Designing a nanobody against a Bacillota core-binding domain

This site poses a problem of mixed chemistry. On a mostly helical surface, greasy side chains lie among acidic and other polar ones, so a binder has to cover the former without burying the latter unpartnered. The target is a core-binding (CB) domain-containing protein from Bacillota, possibly just one domain of it.

Target sequence: MQSKPLTKLLEELEQELMRLGYTEGSLKFYRRRWKMLLDFAKSRGENYFSEQLGIDFVEKHFNILEKDFDKTLSQKDTQELRVIRMVGDFQLHHSVLRRYYKCLYPL

Starting nanobody: QVQLQESGGGLVQAGGSLRLSCAASGNISVSYIVGWYRQAPGKEREFVAGILSGSEKYADSVKGRFTISRDNAKNTVYLQMNSLKPEDTAVYYCAALELYTLERYWGQGTQVTVSS

Predicted complex (target, then binder):
């Protein structure tokens, strides 16, 4: 049983990032990516987050498969993947895991 | 932790076909890029093909001849190699990258030899 629509999930996630003290710059970064994810989900007729939706989004919008994966991914690529992983972890744990707290400081 | 094991290599005549398999011992999910690399003697390892979710990428030298596919139920990735040429002779390695952890895994390799 799905627990809540993606729109509600992202609203709750944003409130939690604000509670944790994320900078306005970081919040703008996440809001932009979440808007893109919502539009992507809508274009596929999907109302709920899944790992499949997240990976398809990253592949489509950030060309991850075009990267030479025997080499280190860029910091930008890593940040894009983190956006999607954070949504998935929040859906499962109802919290923002400490591994994401680096976004409280300059990247 | 993922361990990768390649199979299906061997000796084949030019123009022939082979199918390589890469079986994973751990769970691989949609968050893994899985691909094939190859290395001929005295040369650097080069990308052959990769798959992420339902998207595929191929090196220009194999486009139209090689097809990568993934069977999630068997936890296995395949490389179908058609119209083989002597230039395809190499050790073929399966590789996987978990996108969230950026951990990489390599198989031990399987020899493909294409005789003229």
């Amino acid at each position: 049983m799905q627990s809540k629509p993606l729109t509600k999930l992202l609203e709750e996630l944003e409130q939690e990032l604000m509670r944790l003290g994320y900078t306005e710059g970081s919040l703008k970064f996440y809001r932009r990516r979440w808007k893109m994810l919502l539009d992507f989900a809508k274009s596929r007729g999907e109302n709920y987050f899944s790992e499949q939706l997240g990976i398809d989004f990253v592949e489509k919008h950030f060309n991850i498969l075009e990267k030479d994966f025997d080499k280190t991914l860029s910091q930008k690529d890593t940040q894009e993947l983190r956006v999607i992983r954070m949504v998935g972890d929040f859906q499962l744990h109802h919290s923002v895991l400490r591994r994401y707290y680096k976004c409280l400081y300059p990247l | 932790q993922v361990q990768l094991q390649e199979s299906g290599g061997g000796l084949v005549q030019a123009g022939g076909s082979l199918r390589l398999s890469c079986a994973a011992s751990g769970n691989i999910s949609v968050s893994y890029i899985v691909g094939w690399y190859r290395q001929a003697p005295g040369k650097e390892r080069e990308f052959v093909a990769g798959i992420l979710s339902g998207s595929e990428k191929y090196a220009d030298s194999v486009k139209g001849r090689f097809t990568i596919s993934r069977d999630n139920a068997k936890n296995t990735v395949y490389l179908q190699m058609n119209s083989l040429k002597p230039e395809d002779t190499a050790v073929y390695y399966c590789a996987a990258l978990e996108l969230y952890t950026l951990e990489r895994y390599w198989g031990q390799g399987t020899q493909v030899t294409v005789s003229s």

Every structure and binding effect described here is a computational prediction, not a measurement. Numbering runs sequentially along each chain rather than by an antibody scheme. Edits are always to the binder, and each trial is compared with the parent, the best design so far.

1. L52R/E56R/Y100T. In CDR2, L52 lies against target I55, E59, I64 and L65, and E56 grazes L65; in CDR3, Y100 rests on target R85. Were the binder to take on these edits, the predicted result would be a large loss of binding. No reliable pose emerges. A charge in that largely greasy patch is a plausible cause, though the edits cannot be separated.

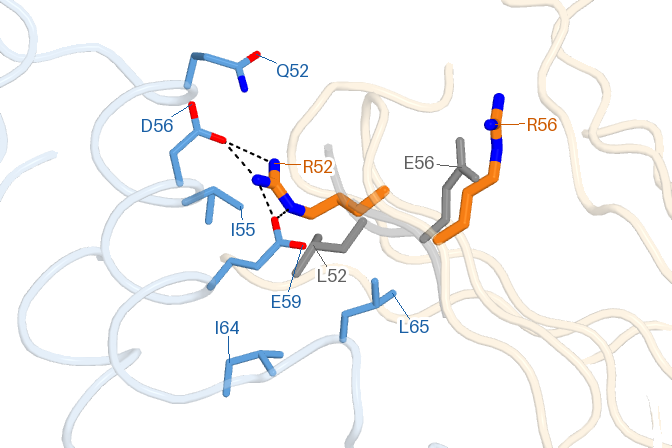
L52R and E56R near target I55, E59, I64 and L65, with old side chains gray, new ones orange and target residues blue. Dashes in these pictures mark polar contacts in a single prediction; only those that persist from model to model count as bonds in the text.

2. S53V. This CDR2 serine hydrogen-bonds to target Q52 and D56. Predicted affinity for the variant goes down. Its placement is uncertain, but valine has no hydroxyl, so it probably leaves those polar groups unpartnered.

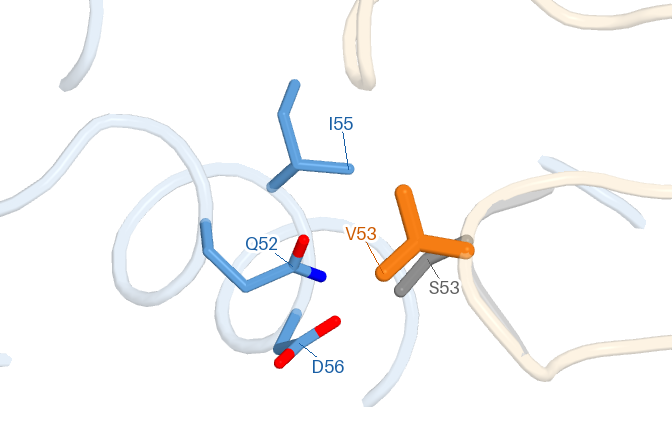
S53V, laid onto the parent's pose, with target Q52, I55 and D56.

3. S31Q. S31, in CDR1, sits against target I55. Computed for S31Q: essentially unaltered binding. Glutamine keeps that contact, and binder Y100 gains a hydrogen bond to target E51 without evident benefit. The starting design remains the parent.

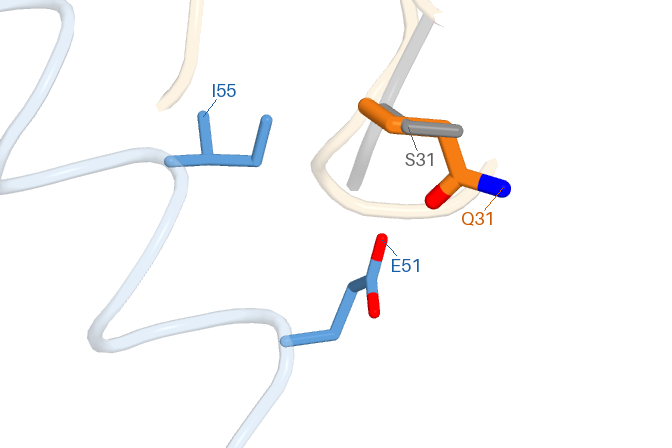
S31Q beside target E51 and I55.

4. R104K. In CDR3, R104 hydrogen-bonds to the backbone of target F69 and K71 and leans on D70. With lysine there, the model expects no real change in binding. Both backbone bonds survive while the packing moves to F69, suggesting that either cationic donor serves in this pose.

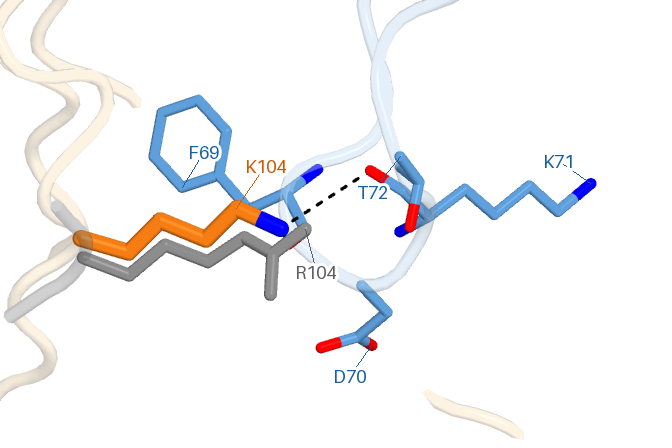
R104K with target F69, D70, K71 and T72.

5. I33T. I33, in CDR1, touches target F69. Predicted affinity for the I33T variant goes up, and it becomes the parent. Threonine lies against target L65 and D68 and hydrogen-bonds to D68. Binder L97 moves from F69 to D68, and R104 trades its backbone bonds for a salt bridge with D68. The gain likely comes from giving that carboxylate polar partners while keeping a methyl group for packing.

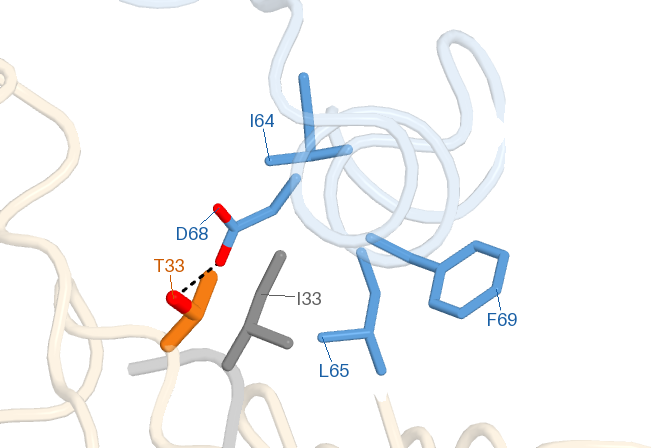
I33T among target I64, L65, D68 and F69.

6. L52P. L52 still covers target I55, E59, I64 and L65. Computed for L52P: much weaker binding, with no dependable pose. Proline lacks leucine's reach and constrains the backbone, so it may both uncover the patch and distort CDR2.

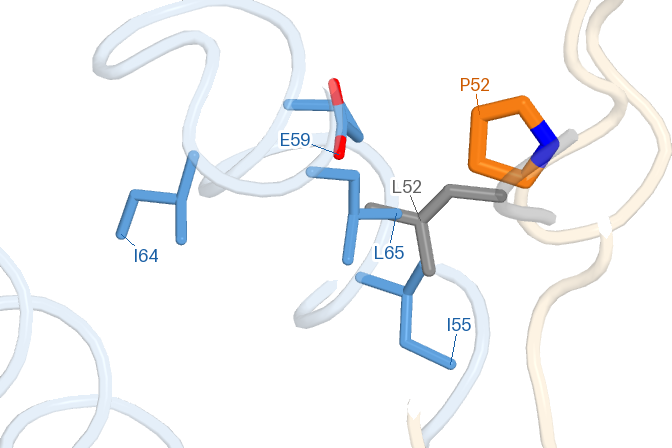
L52P facing target I55, E59, I64 and L65.

7. S31G/E56I. S31 now only brushes target E51 and I55, and E56 brushes L65. Were the binder to take on both edits, predicted binding would stay about level. G31 skims I55, I56 skims L65, and binder S55 gains a hydrogen bond to target E59. Both edited positions seem peripheral here, and the parent stays.

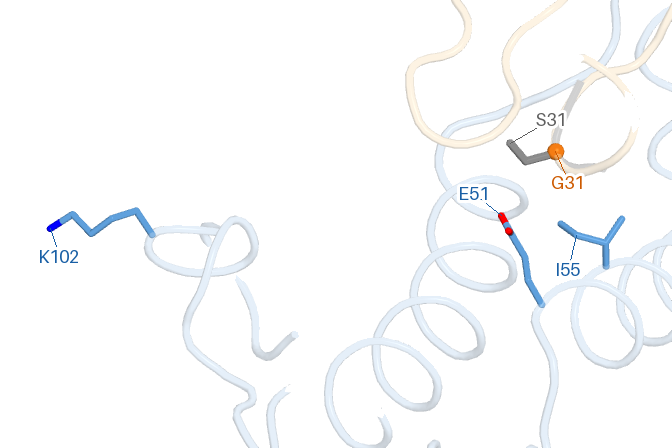
S31G near target E51, I55 and K102.

8. T101K/E103D. Neither CDR3 residue has a steady target contact. Predicted affinity for this variant falls sharply. K101 just reaches target R85, D103 still makes no lasting contact, and binder Y100 loses target L81. Charge repulsion or an altered loop shape could contribute, but the contacts hardly explain so large a drop.

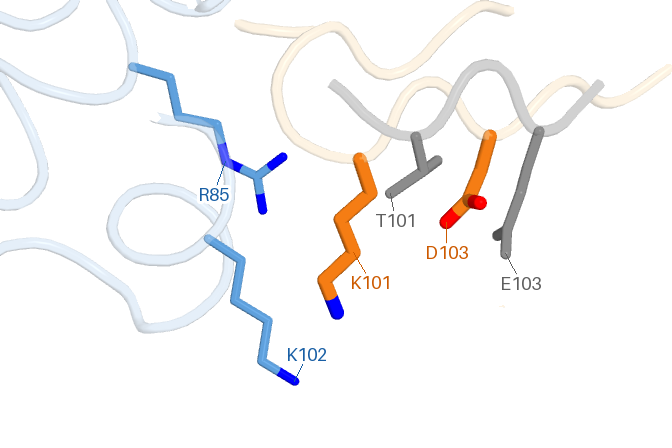
T101K and E103D with target R85 and K102.

9. N27F/L52D/Y100Q. N27, in CDR1, has no steady contact, L52 covers the patch around target I64, and Y100 rests on target L81 and R85. Computed for the trio: far weaker binding. The complex cannot be modelled with confidence. Aspartate at 52 would face greasy residues and acidic E59, though losing the tyrosine ring may also matter.

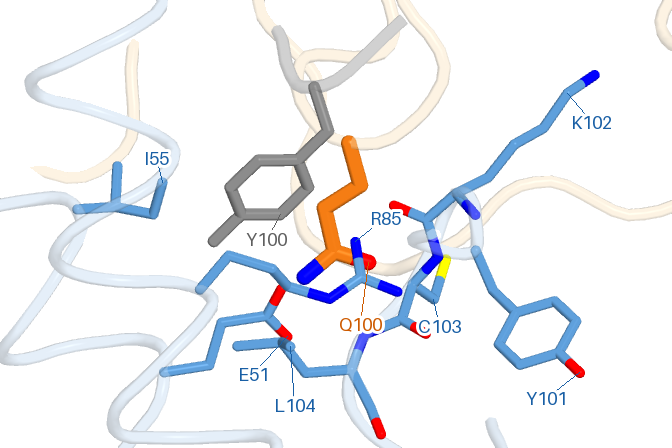
Y100Q, laid onto the parent's pose, near target E51, I55 and R85.

10. L52V/L99Y/L102A. L52 holds its usual patch, while in CDR3, L99 meets target I64 and L81, and L102 meets target L73. The predicted result of these edits is a severe loss of binding, with no settled pose. Two leucines shrink and one grows, so hydrophobic character without the matching shape may be insufficient.

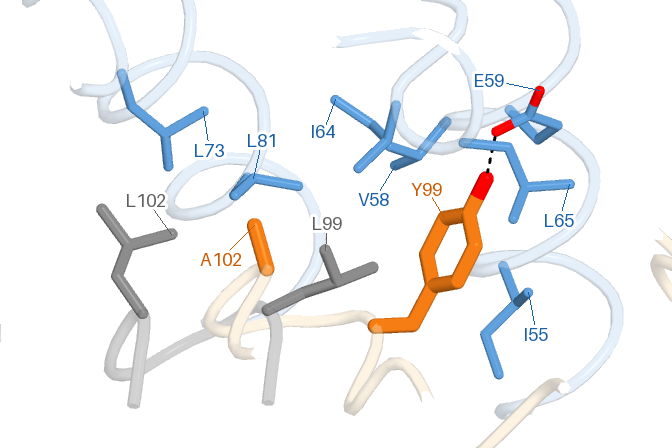
L99Y and L102A near target I64, L65, L73 and L81.

11. T101Y/L102W. T101 has no steady partner, and L102 touches target L73. Predicted affinity for the pair goes down. Binder Y101 grazes target R85 and R99, while W102 contacts target F69 and L73 and hydrogen-bonds to the K71 backbone. However, the pose shifts, breaking the bond from binder T33 to target D68 and the contact of binder F47 with F69. The new contacts apparently fail to repay those losses.

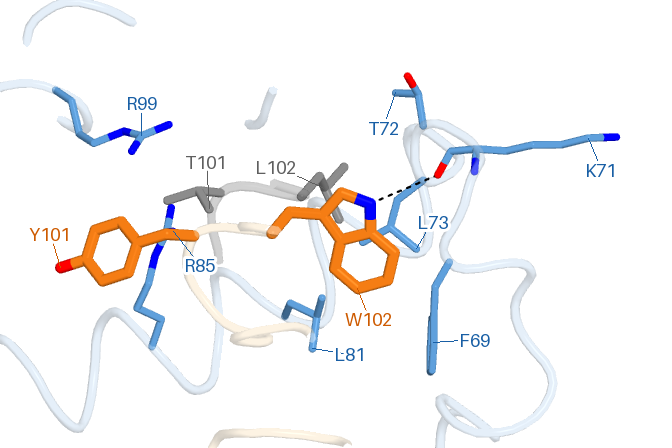
L102W and T101Y with target F69, K71, L73, R85 and R99.

12. V30Y/S31G. V30, in CDR1, nestles against target E51 and Q52, and S31 skims E51 and I55. Computed for V30Y/S31G: weaker binding. Y30 contacts Q52 and I55 instead, and G31 grazes I55. The loss comes despite a new hydrogen bond from binder S55 to target E59 and a salt bridge from binder K57 to target E66. Since S31G was tolerated in trial 7, the bulky tyrosine is the likelier cause.

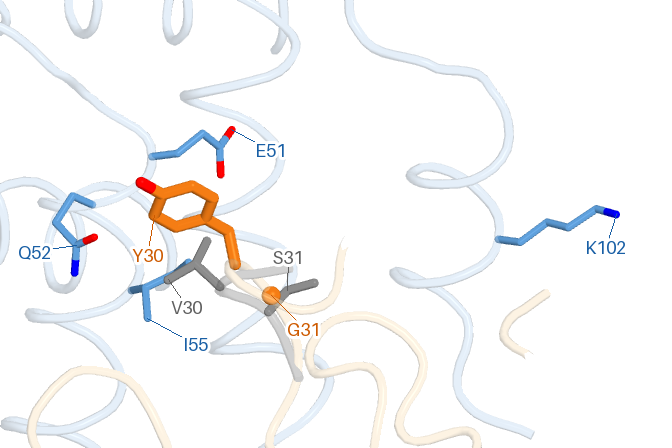
V30Y and S31G beside target E51, Q52 and I55.

13. R104W/Y105H. R104 forms the salt bridge with target D68, while its neighbor Y105 has no steady contact. Were the binder to take on this pair, the model would expect a steep loss of binding. No trustworthy pose results. Tryptophan cannot supply the positive charge, a reasonable explanation although Y105H is not tested alone.

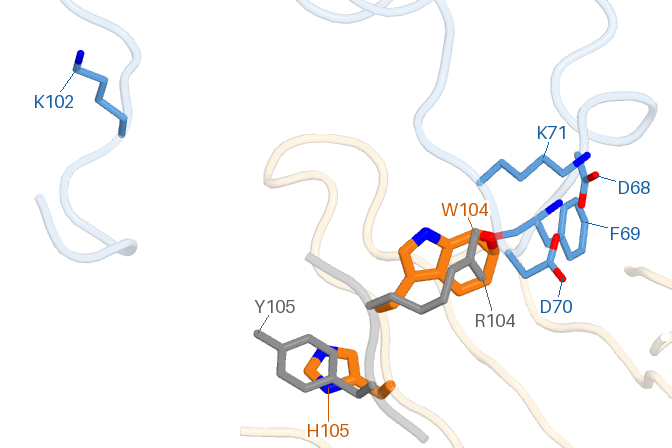
R104W and Y105H near target D68, F69, D70 and K71.

14. S31N/K57L. S31 lightly touches target E51 and I55, and K57, in CDR2, lies along target L65 and E66. Predicted affinity for this variant rises, so both edits enter the parent. N31 sits more firmly on E51 and I55, L57 adds F69 to the lysine's contacts, and binder Y100 picks up I55. Fuller coverage of greasy surface probably helps, but neither edit can claim the credit alone.

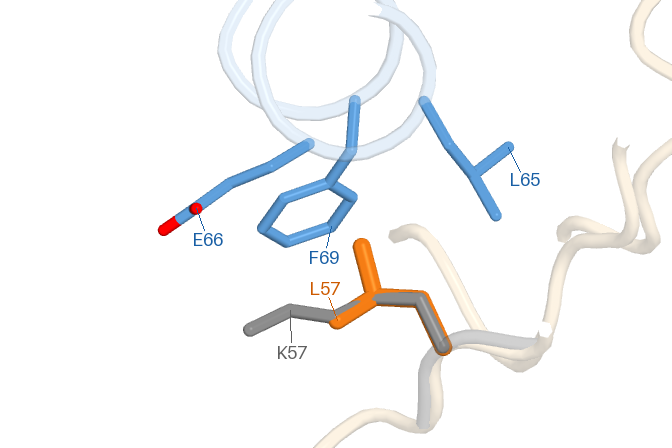
K57L against target L65, E66 and F69.

15. L52G/L57E/Y100W. L52 covers the patch around target I64, L57 touches target L65, E66 and F69, and Y100 spans target I55, L81 and R85. Computed for these edits: much weaker binding, and no convincing pose. Glycine would empty the patch, glutamate would face acidic E66, and tryptophan might crowd its site; any could contribute.

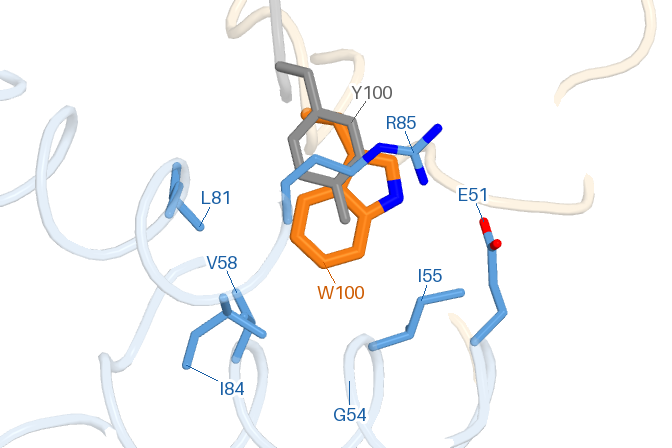
Y100W near target I55, L81, I84 and R85.

16. N31K/R104Q. N31 contacts target E51 and I55, and R104 pairs with target D68. With both replaced, the predicted result is a large loss of binding. The pose is unresolved. Position 31 has tolerated several residues, so suspicion falls on the missing charge at 104, though lysine at 31 is otherwise untested.

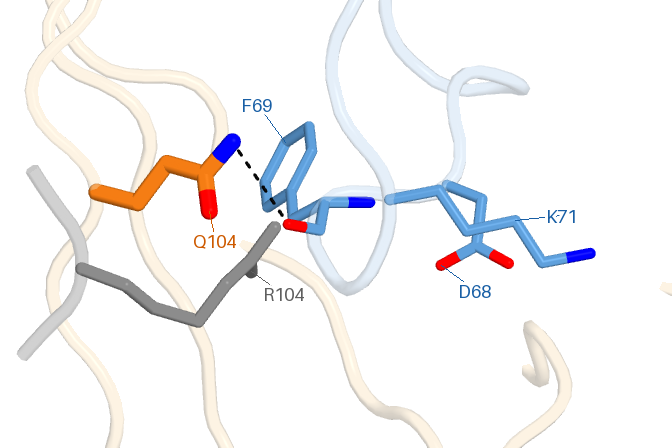
R104Q with target D68, F69 and K71.

17. S29G/Y32W/V34W. None of these CDR1 residues touches the target steadily. Predicted affinity for the variant goes up, and all three edits are carried forward. Of the new residues only W34 reaches the target, grazing F69. Binder Y100 gains a backbone hydrogen bond to target R85 and loses L81. The contacts explain little, and an indirect effect on loop shape is only a guess.

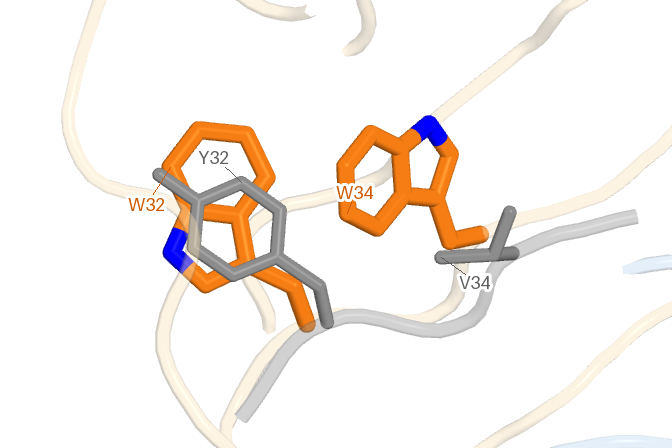
V34W and Y32W, with no target residue close enough to be drawn.

18. I51W. Binder I51, in CDR2, makes only glancing contact with target L65. Computed for I51W: far weaker binding. No credible pose is found. So small a contact cannot account for this, but the large ring may disturb the nanobody's own packing next to L52.

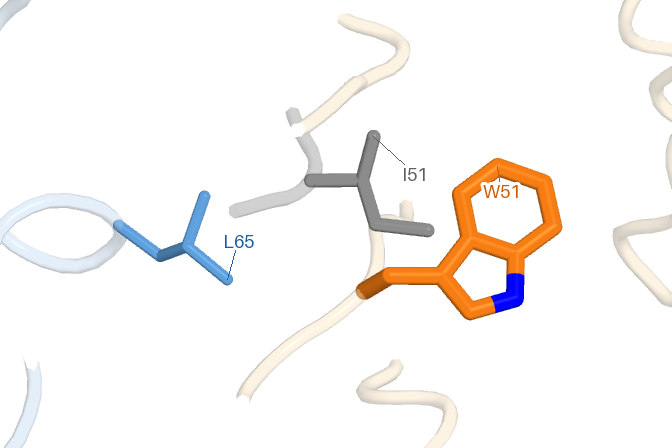
I51W near target L65.

19. L97T/E98Q/L102Q. In CDR3, L97 rests on target D68, E98 has no steady contact, and L102 now just brushes target T78. Were the binder to take on these edits, predicted binding would hardly change. T97 keeps D68, Q98 stays unengaged, and Q102 grazes target L73. Small gains around target D68 and F69 may offset the lost backbone bond from binder Y100 to R85. The parent stays.

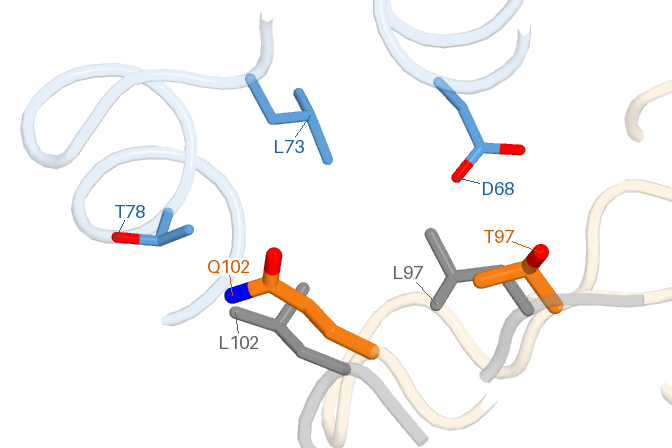
L102Q and L97T with target D68, L73 and T78.

The best design comes from trial 17 and carries S29G/S31N/Y32W/I33T/V34W/K57L. It is predicted to bind far better than the start, with a confidently modelled interface.

Final sequence: QVQLQESGGGLVQAGGSLRLSCAASGNIGVNWTWGWYRQAPGKEREFVAGILSGSELYADSVKGRFTISRDNAKNTVYLQMNSLKPEDTAVYYCAALELYTLERYWGQGTQVTVSS

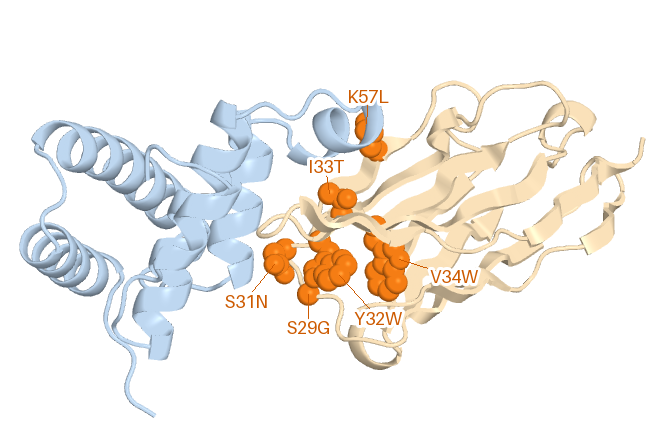
The final complex, with the target pale blue, the binder pale orange and side chains that differ from the start as orange spheres.

The predictions favor a binder that covers this target's greasy surface with well-fitted side chains. Leucine at 52 lies over target I55, I64 and L65, and every variant replacing it fares far worse, although only proline is tested alone. Binder L57 extends the cover along L65, L99 meets I64 and L81, and Y100 spans I55 and R85. Framework Y37 and F47 rest on target F69.

The target's acids appear to want specific partners: a small hydroxyl residue at binder 53 for D56, and threonine at 33 plus a positive charge at 104 for D68. Binder position 30 seems to suit a compact side chain, whereas 31, 56, 97 and 98 look more forgiving.

The predictions argue against charge or shrinkage at 52, losing the hydroxyl at 53 or the charge at 104, and bulk at 51. They also counsel care around 101 to 103, where edits can lower modelled affinity even while adding contacts.